# Reading the interface between a minibinder and a bacterial CENP-V/GFA protein

The surface covered by this minibinder is a patchwork of strands and loops, with a little helix at one edge. It belongs to a bacterial CENP-V/GFA domain-containing protein and presents leucines, histidines and aromatic rings among acidic side chains and exposed backbone.

Target sequence: MGNGNEKVTGGCMCGAVRYEAPAPHSVIYCHCRDCRRHSGAPVVSFVGYLKNDVKWSGTERDIYNSSPNIERGFCSKCGTPLTWEGNVEELGGDLIEIFIGTTDTPDAYVPQFHIWHDERIKWLETVDELPRYHGWAHDGSEPYSHGPVAPGSSD

Starting binder, 68 residues: GMTLEEQIADTKAQIEEVRRQIKIVRDYAKANGIKDSDEEYKAARQALVNRFFALAVELNELRRKAKQ

Structure prediction before any mutation:
């Protein structure tokens, strides 16, 4: 059961960029290559929202357009990666995913599933029974595992 | 009450219905030039998206129980 009822607050390392958002509609692990490269982390976690539900304050976040439909937010003063932002046709519009490590209370938001799990770094495995998806959770696919995937079974 | 297998099947059916409703709302918005910032469209979409993820979480919990 997620922490669905409390506001999320957070921001970048230097404090210049801040945000406030409602209870997230999802909390996920993402293993995709681009999220790993943006953050420098071996895996990332996000709290997810419809883009217009997040309220920004302070200095405006800067944007890198990594493809026509994908923006990646960051603080230009300190470099903190903040967001993945994209148009998701299956959900009818723009989503924003905020790196959970930039929230003020990261322990309050426990991931519910893993997406893009095939792109994981193979020596990294979390010990949980959460569903693992090959791609997105919202693309109609079923999870292919409900627990760790042995190194030899992942290709 | 429903068996665990019946609960799984019912939850899957609800997810498919929500996916269908999201597509309908999205297709209507595109056909009529309704922007993501439109308050009525945003509210309808928010409700459906929240329900989709809540059902996905519930389905995962049911499947976990079924594997014990």
């Amino acid at each position: 059961m997620g922490n669905g009822n409390e506001k999320v607050t957070g921001g970048c390392m230097c404090g210049a960029v801040r945000y406030e958002a409602p209870a997230p509609h999802s909390v996920i692990y993402c293993h995709c290559r681009d999220c790993r490269r943006h953050s420098g982390a071996p895996v990332v976690s996000f709290v997810g929202y419809l883009k217009n539900d997040v309220k920004w304050s302070g200095t405006e976040r800067d944007i890198y357009n990594s493809s026509p439909n994908i923006e990646r937010g960051f603080c230009s003063k300190c470099g903190t990666p903040l967001t993945w932002e994209g148009n998701v046709e299956e959900l009818g519009g723009d989503l924003i995913e905020i790196f959970i490590g930039t929230t003020d209370t990261p322990d309050a938001y426990v991931p519910q599933f893993h997406i893009w799990h095939d792109e994981r770094i193979k020596w990294l495995e979390t010990v949980d029974e959460l569903p693992r998806y090959h791609g997105w959770a919202h693309d109609g696919s079923e999870p292919y595992s409900h627990g760790p995937v042995a190194p030899g079974s992942s290709d | 009450g429903m068996t665990l297998e019946e609960q799984i099947a019912d939850t899957k059916a609800q997810i498919e219905e929500v996916r269908r409703q999201i597509k309908i709302v999205r297709d209507y918005a595109k056909a009529n030039g309704i922007k993501d910032s439109d308050e009525e469209y945003k509210a309808a979409r928010q409700a459906l998206v929240n329900r989709f993820f809540a059902l996905a979480v519930e389905l995962n919990e049911l499947r976990r129980k079924a594997k014990q």

All the structures and binding outcomes below are computed predictions, not measurements. The binder meets the target with two helices and the loop between them. Each trial mutates the best design so far, called the reference, and is compared with it. Mutations are always in the binder, and target residues are identified as such.

## Trial 1: R45Y

R45, in binder helix 2, rests against target G92 and hydrogen-bonds to its backbone. Tyrosine here is disfavored by the calculation, so the starting design remains the reference.

The tyrosine cannot be placed reliably, which leaves its contacts unknown. One possibility is that a rigid ring reaches the target's backbone less easily than a long, flexible arginine.

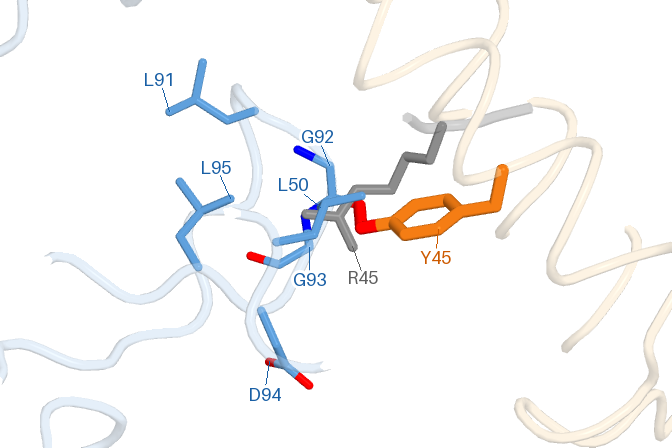
R45Y near target L50, L91, G92 and G93, with the old side chain in gray, the new one in orange and target residues in blue. Dashes in these pictures mark polar contacts in a single prediction; only those that persist from model to model count as bonds in the text.

## Trial 2: A56L

A56 sits in helix 2 and makes no consistent contact with the target. With leucine in its place, predicted affinity is much higher, and A56L joins the reference.

L56 reaches target F113 and A137, probably filling hydrophobic space that a methyl group leaves empty. Among several shifts elsewhere, binder N60 gains a hydrogen bond to target Y133, and binder R45 replaces Q46 against target L50.

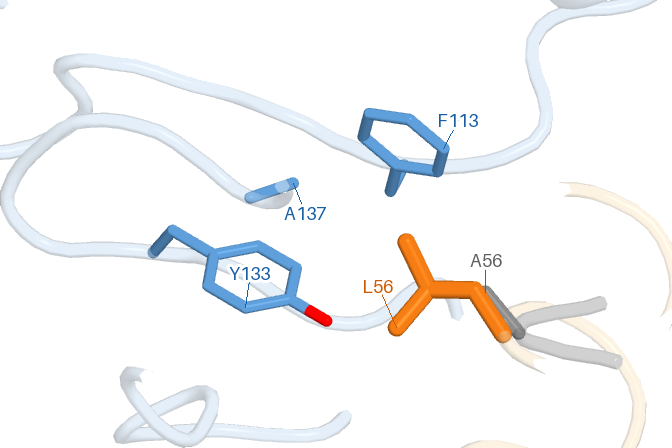
A56L beside target F113, Y133 and A137.

## Trial 3: N50Y

N50, also in helix 2, only grazes target H25. The mutation to tyrosine is predicted to be tolerated, with no real gain, and is not kept.

Y50 lies against target P24 and H25 and hydrogen-bonds to the backbone of target A23. These additions do not account for the flat result, a reminder that a busier interface need not rank higher.

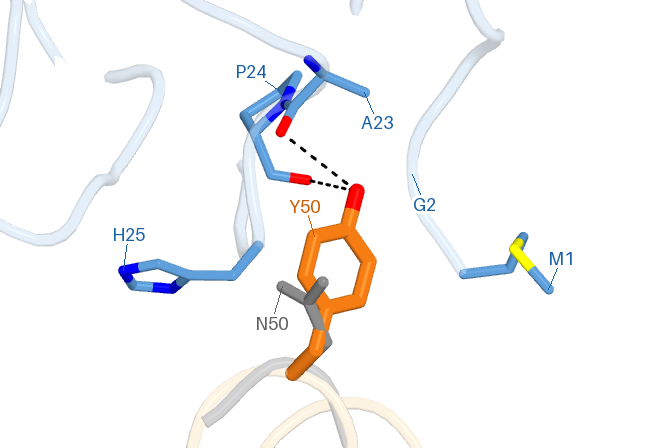
N50Y with target A23, P24 and H25.

## Trial 4: N60I

In the reference, N60 of helix 2 touches target P131 and hydrogen-bonds to target Y133. Isoleucine is computed to be strongly unfavorable, so asparagine stays.

I60 contacts target F113 and P131, but its side chain cannot form a hydrogen bond. The salt bridge from binder R26 to target E89 also disappears. The likely reading is that position 60 needs a polar partner for the target, and that extra hydrophobic contact is a poor substitute.

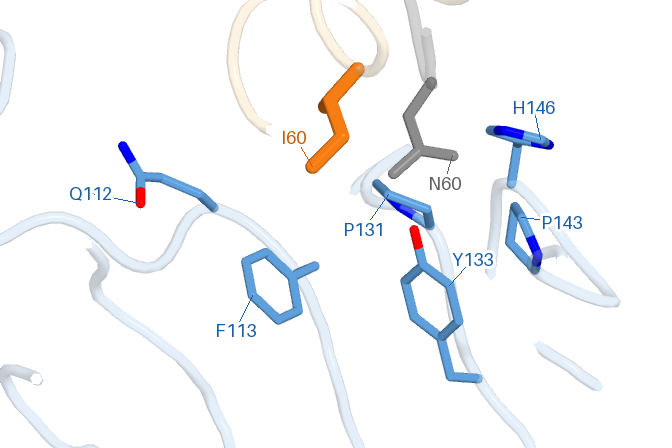
N60I among target F113, P131, Y133 and H146.

## Trial 5: R19L/R64E

R19 in helix 1 hydrogen-bonds to the backbone of target H138, while R64 in helix 2 leans on target H146. Predicted affinity is lower for the double mutant, and neither change is retained.

L19 merely brushes target E90 and L91, E64 still touches target H146, and binder R26 loses its salt bridge to target E89. The missing backbone bond could be responsible, as could the loss of positive charge near an acidic surface. This trial cannot divide the cost between the mutations.

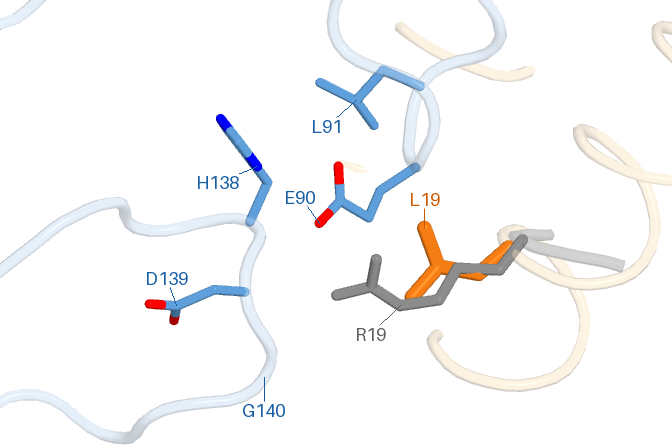
R19L near target E90, L91, H138 and D139.

## Trial 6: N50S

N50, with its glancing contact to target H25, now becomes the smaller serine. The calculation is essentially indifferent, and the reference is unchanged.

S50 also just skims target H25, while binder Q46 loses a hydrogen bond to target D53. Since a larger and a smaller residue both come out level, position 50 appears to contribute little.

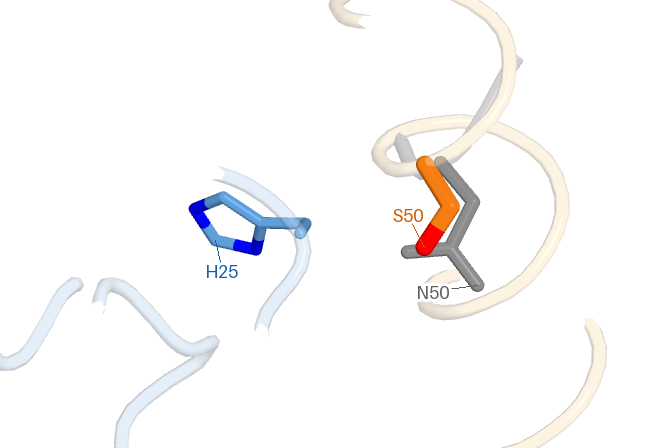
N50S next to target H25.

## Trial 7: R19D

This time R19, the partner of the target's H138 backbone, is mutated alone. Aspartate is predicted to be severely damaging and is discarded.

D19 makes only marginal contact with target E90, and the backbone bond is gone. Aspartate is short, cannot donate that bond, and brings negative charge toward acidic loops. Both replacements at position 19 are consistent with a need for arginine's reach and hydrogen-bond donors.

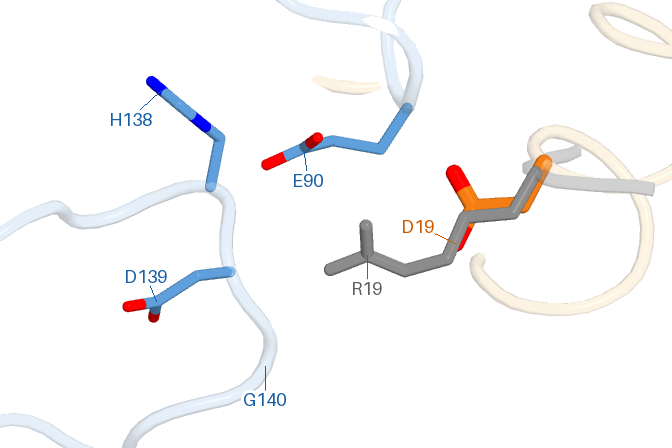
R19D with target E90, H138, D139 and G140.

## Trial 8: L56E

L56 nestles against target F113 and A137, and glutamate offers a charged side chain of roughly similar size. The calculation strongly disfavors the exchange, so leucine remains.

E56 instead touches target H138 and hydrogen-bonds to it. Binder F53 also loses target F113, and binder V49 loses target H25. Taken with the original alanine, this suggests that position 56 needs both bulk and hydrophobic character.

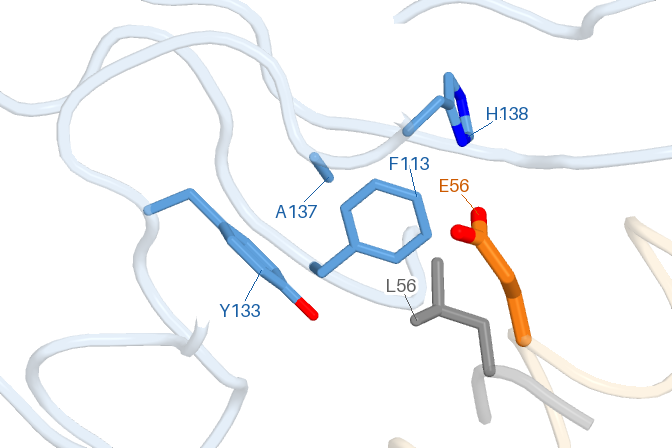
L56E beside target F113, A137 and H138.

## Trial 9: N60H

Histidine replaces N60, which contacts target P131 and bonds to target Y133. Predicted affinity is about the same, and the reference keeps asparagine.

H60 sits against target L130 and P131 and hydrogen-bonds to target H146 and the target's E129 backbone. The comparison with isoleucine is useful: the ability to hydrogen-bond seems to matter more here than the identity of the partner.

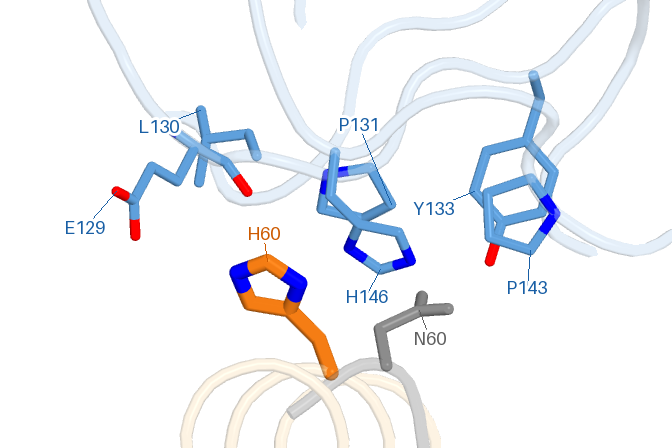
N60H among target E129, L130, P131 and H146.

## Trial 10: F52D

The ring of F52, in helix 2, touches both target L91 and target H138. Predicted affinity is far lower with aspartate, and the mutation is dropped.

D52 still reaches target L91 and forms a hydrogen bond to target H138, but other contacts suffer. Binder R19 loses its backbone bond to target H138, binder L56 leaves target A137, and binder R63 loses its salt bridge to target E142. The large nonpolar ring may help seat this whole region.

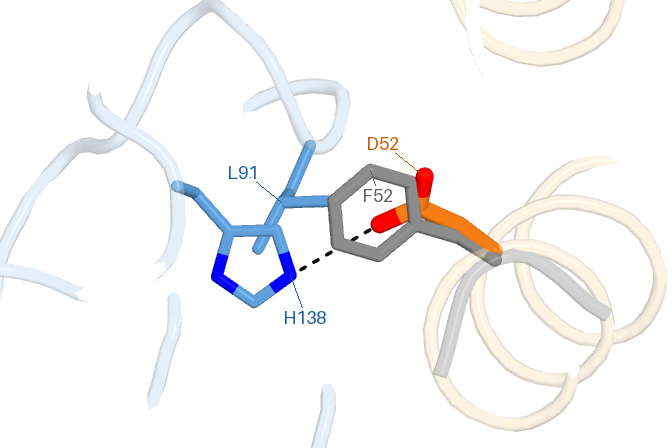
F52D with target L91 and H138.

## Trial 11: R64K

R64 rests on target H146 near the end of helix 2. Lysine, which preserves the charge, is computed to be neutral and is not carried forward.

K64 lies against target E129 and forms a salt bridge with it. This looks like a trade between interactions of similar value.

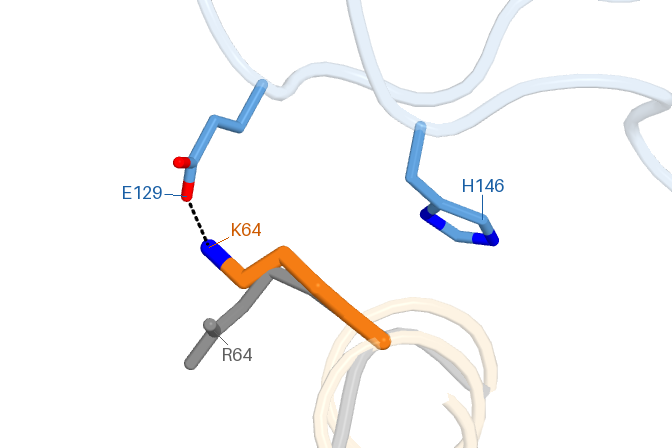
R64K near target E129 and H146.

## Trial 12: V57L/R63E

Both positions are in helix 2. V57 touches target Q112, while R63 lies along target E142 and P143 and forms a salt bridge with that glutamate. The pair is computed to be unfavorable, leaving the reference as it is.

L57 retains the contact with target Q112, but E63 puts a negative charge close to target E142. Turning attraction into repulsion is a plausible cause, although a contribution from V57L cannot be excluded.

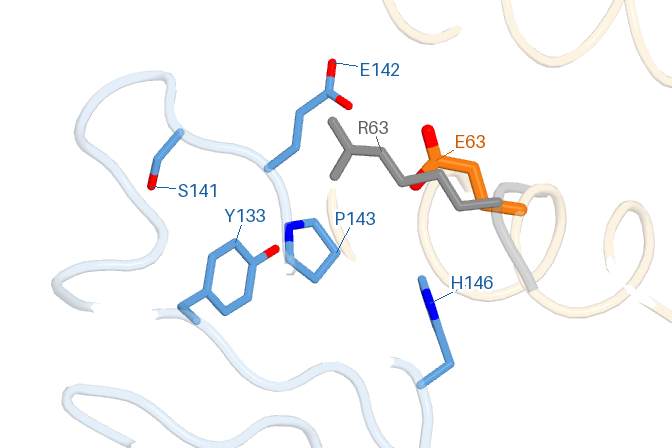
R63E beside target E142, P143 and H146.

## Trial 13: D36Q/F52Q

D36, in the binder's loop, sits near the similarly charged target D94, and F52 contacts target L91 and H138. Changing both to glutamine is predicted to be highly damaging, and the pair is rejected.

Neither glutamine has a dependable modelled position, so contacts cannot explain the result. Trial 10 makes the loss of the F52 ring a suspect, but this pair alone says little about either mutation separately.

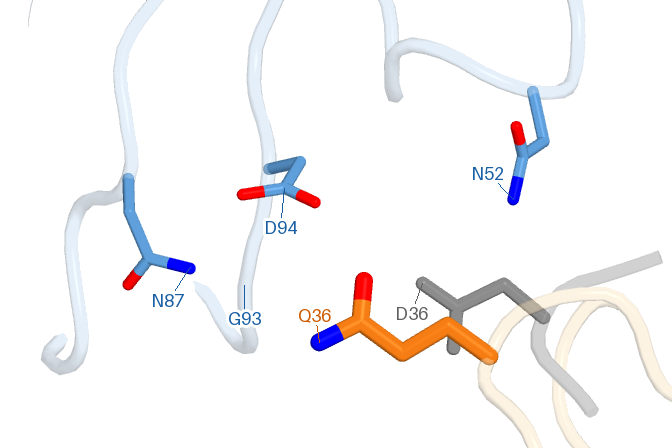
D36Q, from the D36Q/F52Q pair, near target N52, G93 and D94.

## Trial 14: D36Q

Here the loop aspartate next to target D94 becomes glutamine while F52 stays in place. The single mutation is favored by the calculation and enters the reference.

Q36 contacts target G93 and D94, hydrogen-bonds to the latter's backbone, and uses its own backbone to bond to target N52. Binder Y41 and R45 gain hydrogen bonds to the backbone of target G92 and L91, respectively. Removing the repulsion probably lets this region settle against the target's loop. The result also points to F52Q as the liability in trial 13, where it masked a useful mutation.

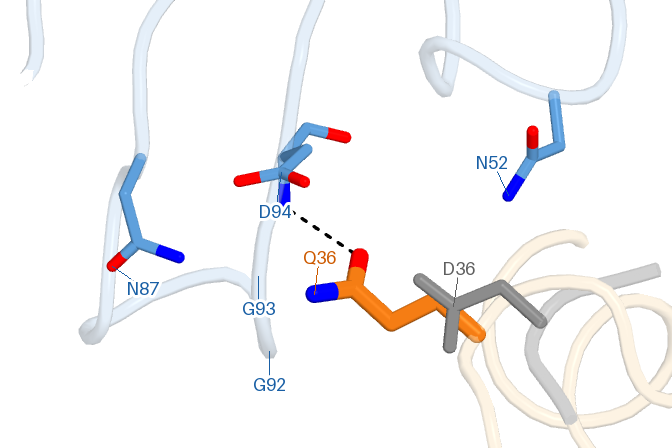
D36Q with target N52, G92, G93 and D94.

## Trial 15: K42L/Q46R

Early in helix 2, K42 touches target N52 and bonds to its backbone, while Q46 hydrogen-bonds to target D53. The combination is predicted to be advantageous, and both mutations pass into the reference.

L42 gives up the hydrogen bond but fits against target L50, N52 and D53. R46 contacts target D53 and forms a salt bridge with it. Broader packing and better charge pairing could each help, and neither mutation is tested alone.

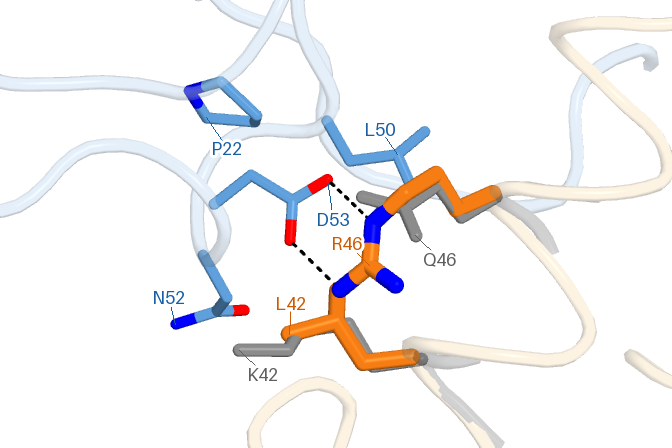
K42L/Q46R beside target L50, N52 and D53.

## Trial 16: R63W

In the current reference, R63 touches target E142 and H146 and pairs with the glutamate's charge. Tryptophan leaves predicted affinity roughly level, so arginine is retained.

W63 lies against target E142 and P143 without a salt bridge, and binder N60 loses contact with target H146. The broad ring may compensate through packing. Positive charge therefore seems optional here, even though trial 12 cautions against a negative one.

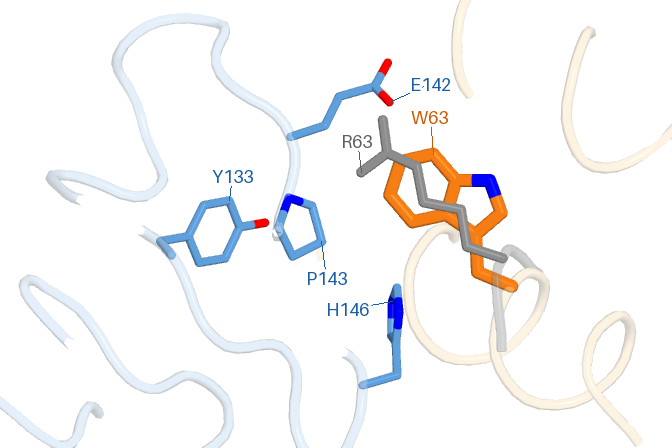
R63W near target E142, P143 and H146.

## Trial 17: V49L

V49 sits in helix 2 among target H25, L50 and L91. The larger leucine is predicted to be tolerated without benefit and is not adopted.

L49 has the same neighbors, while binder Y41 and R45 lose their hydrogen bonds to the backbone of target G92. The site apparently accepts either aliphatic residue, with any gain from the extra bulk perhaps offset nearby.

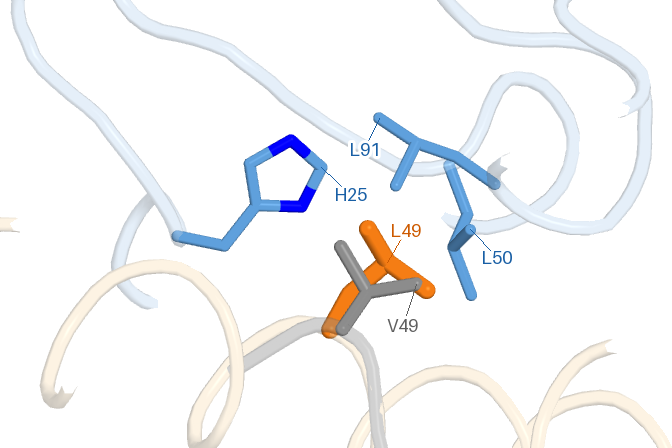
V49L among target H25, L50 and L91.

## Trial 18: R45T/R46D

R45 now contacts target L50, G92 and G93 and bonds to the backbone of target L91 and G92. Its neighbor R46 forms the salt bridge with target D53. Replacing both is disfavored by the calculation, and the arginines stay.

T45 keeps only the contact with target L50. D46 touches that leucine too, but places its charge near target D53. Lost backbone bonds and new repulsion are both reasonable explanations, and the first agrees with trial 1, though their shares cannot be separated.

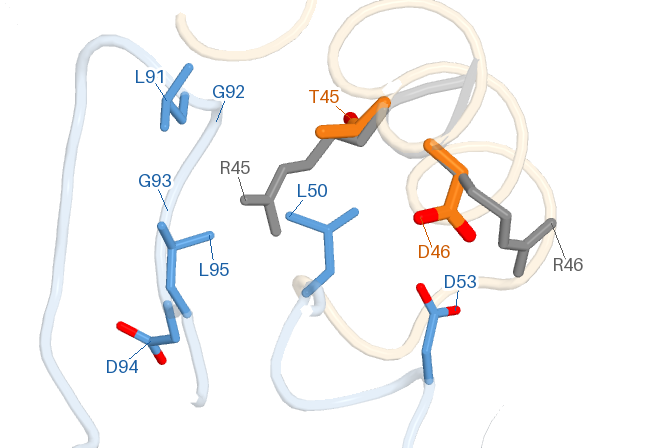
R45T/R46D with target L50, D53, L91 and G92.

## Trial 19: R26S

R26 in helix 1 touches target E89 and G92, engaging the glutamate through both a salt bridge and a backbone hydrogen bond. Serine is computed to make little difference, and the reference stands.

S26 retains only the contact with target G92, and binder V49 loses target L91. The contacts do not explain why so much can go at so little cost. Exposed polar interactions may be worth little here because water competes for them.

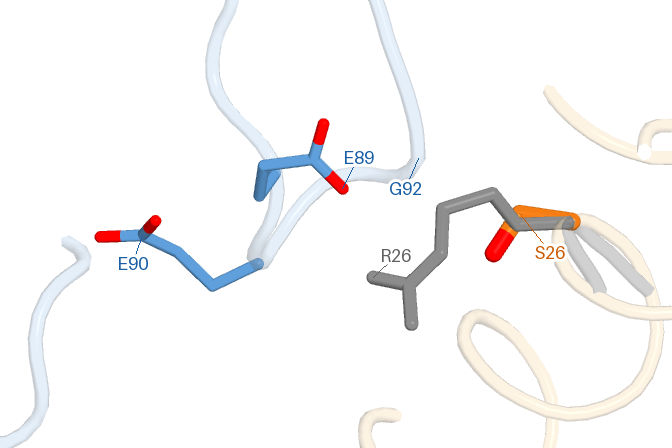
R26S near target E89, E90 and G92.

## The final design

The best design of the series is the reference from trial 15, carrying D36Q/K42L/Q46R/A56L. Its predicted affinity is much higher than that of the start, and its interface is modelled with confidence.

Final sequence: GMTLEEQIADTKAQIEEVRRQIKIVRDYAKANGIKQSDEEYLAARRALVNRFFALLVELNELRRKAKQ

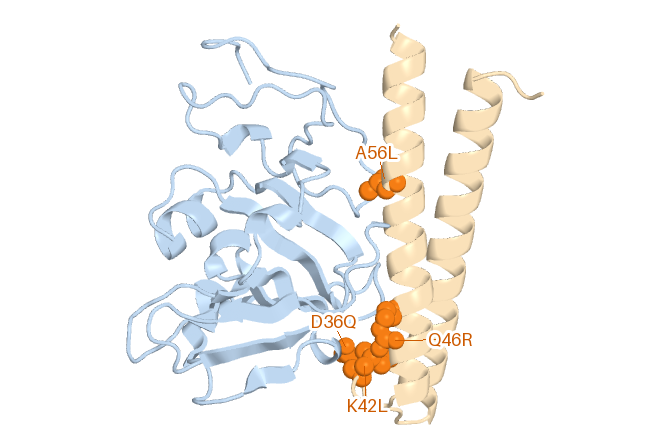
The whole final complex, with the target in pale blue, the binder in pale orange and the side chains that differ from the start as orange spheres.

## What this target wants from a binder

The predictions favor a hydrophobic center on helix 2, with phenylalanine at binder position 52 against target L91 and H138, and leucine at 56 against target F113 and A137. An acidic residue at either position is strongly disfavored, even when it makes a new hydrogen bond.

Around that center, the calculation favors side chains that can hydrogen-bond. Arginine at 19 reaches the backbone of target H138, and arginine at 45 reaches that of target L91 and G92. Position 60 accepts asparagine or histidine, whereas isoleucine is heavily penalized. In the binder's loop, neutral glutamine at 36 is preferred to aspartate beside target D94, and binder L42 and R46 are favored as a pair around target L50, N52 and D53.

There is more latitude at binder positions 26, 49, 50, 63 and 64, where the single mutations tried leave predicted affinity about the same. The main things the predictions advise against are shrinking or charging the hydrophobic center, removing hydrogen-bonding ability at 19, 45 or 60, and placing acidic side chains next to target D53, D94 or E142.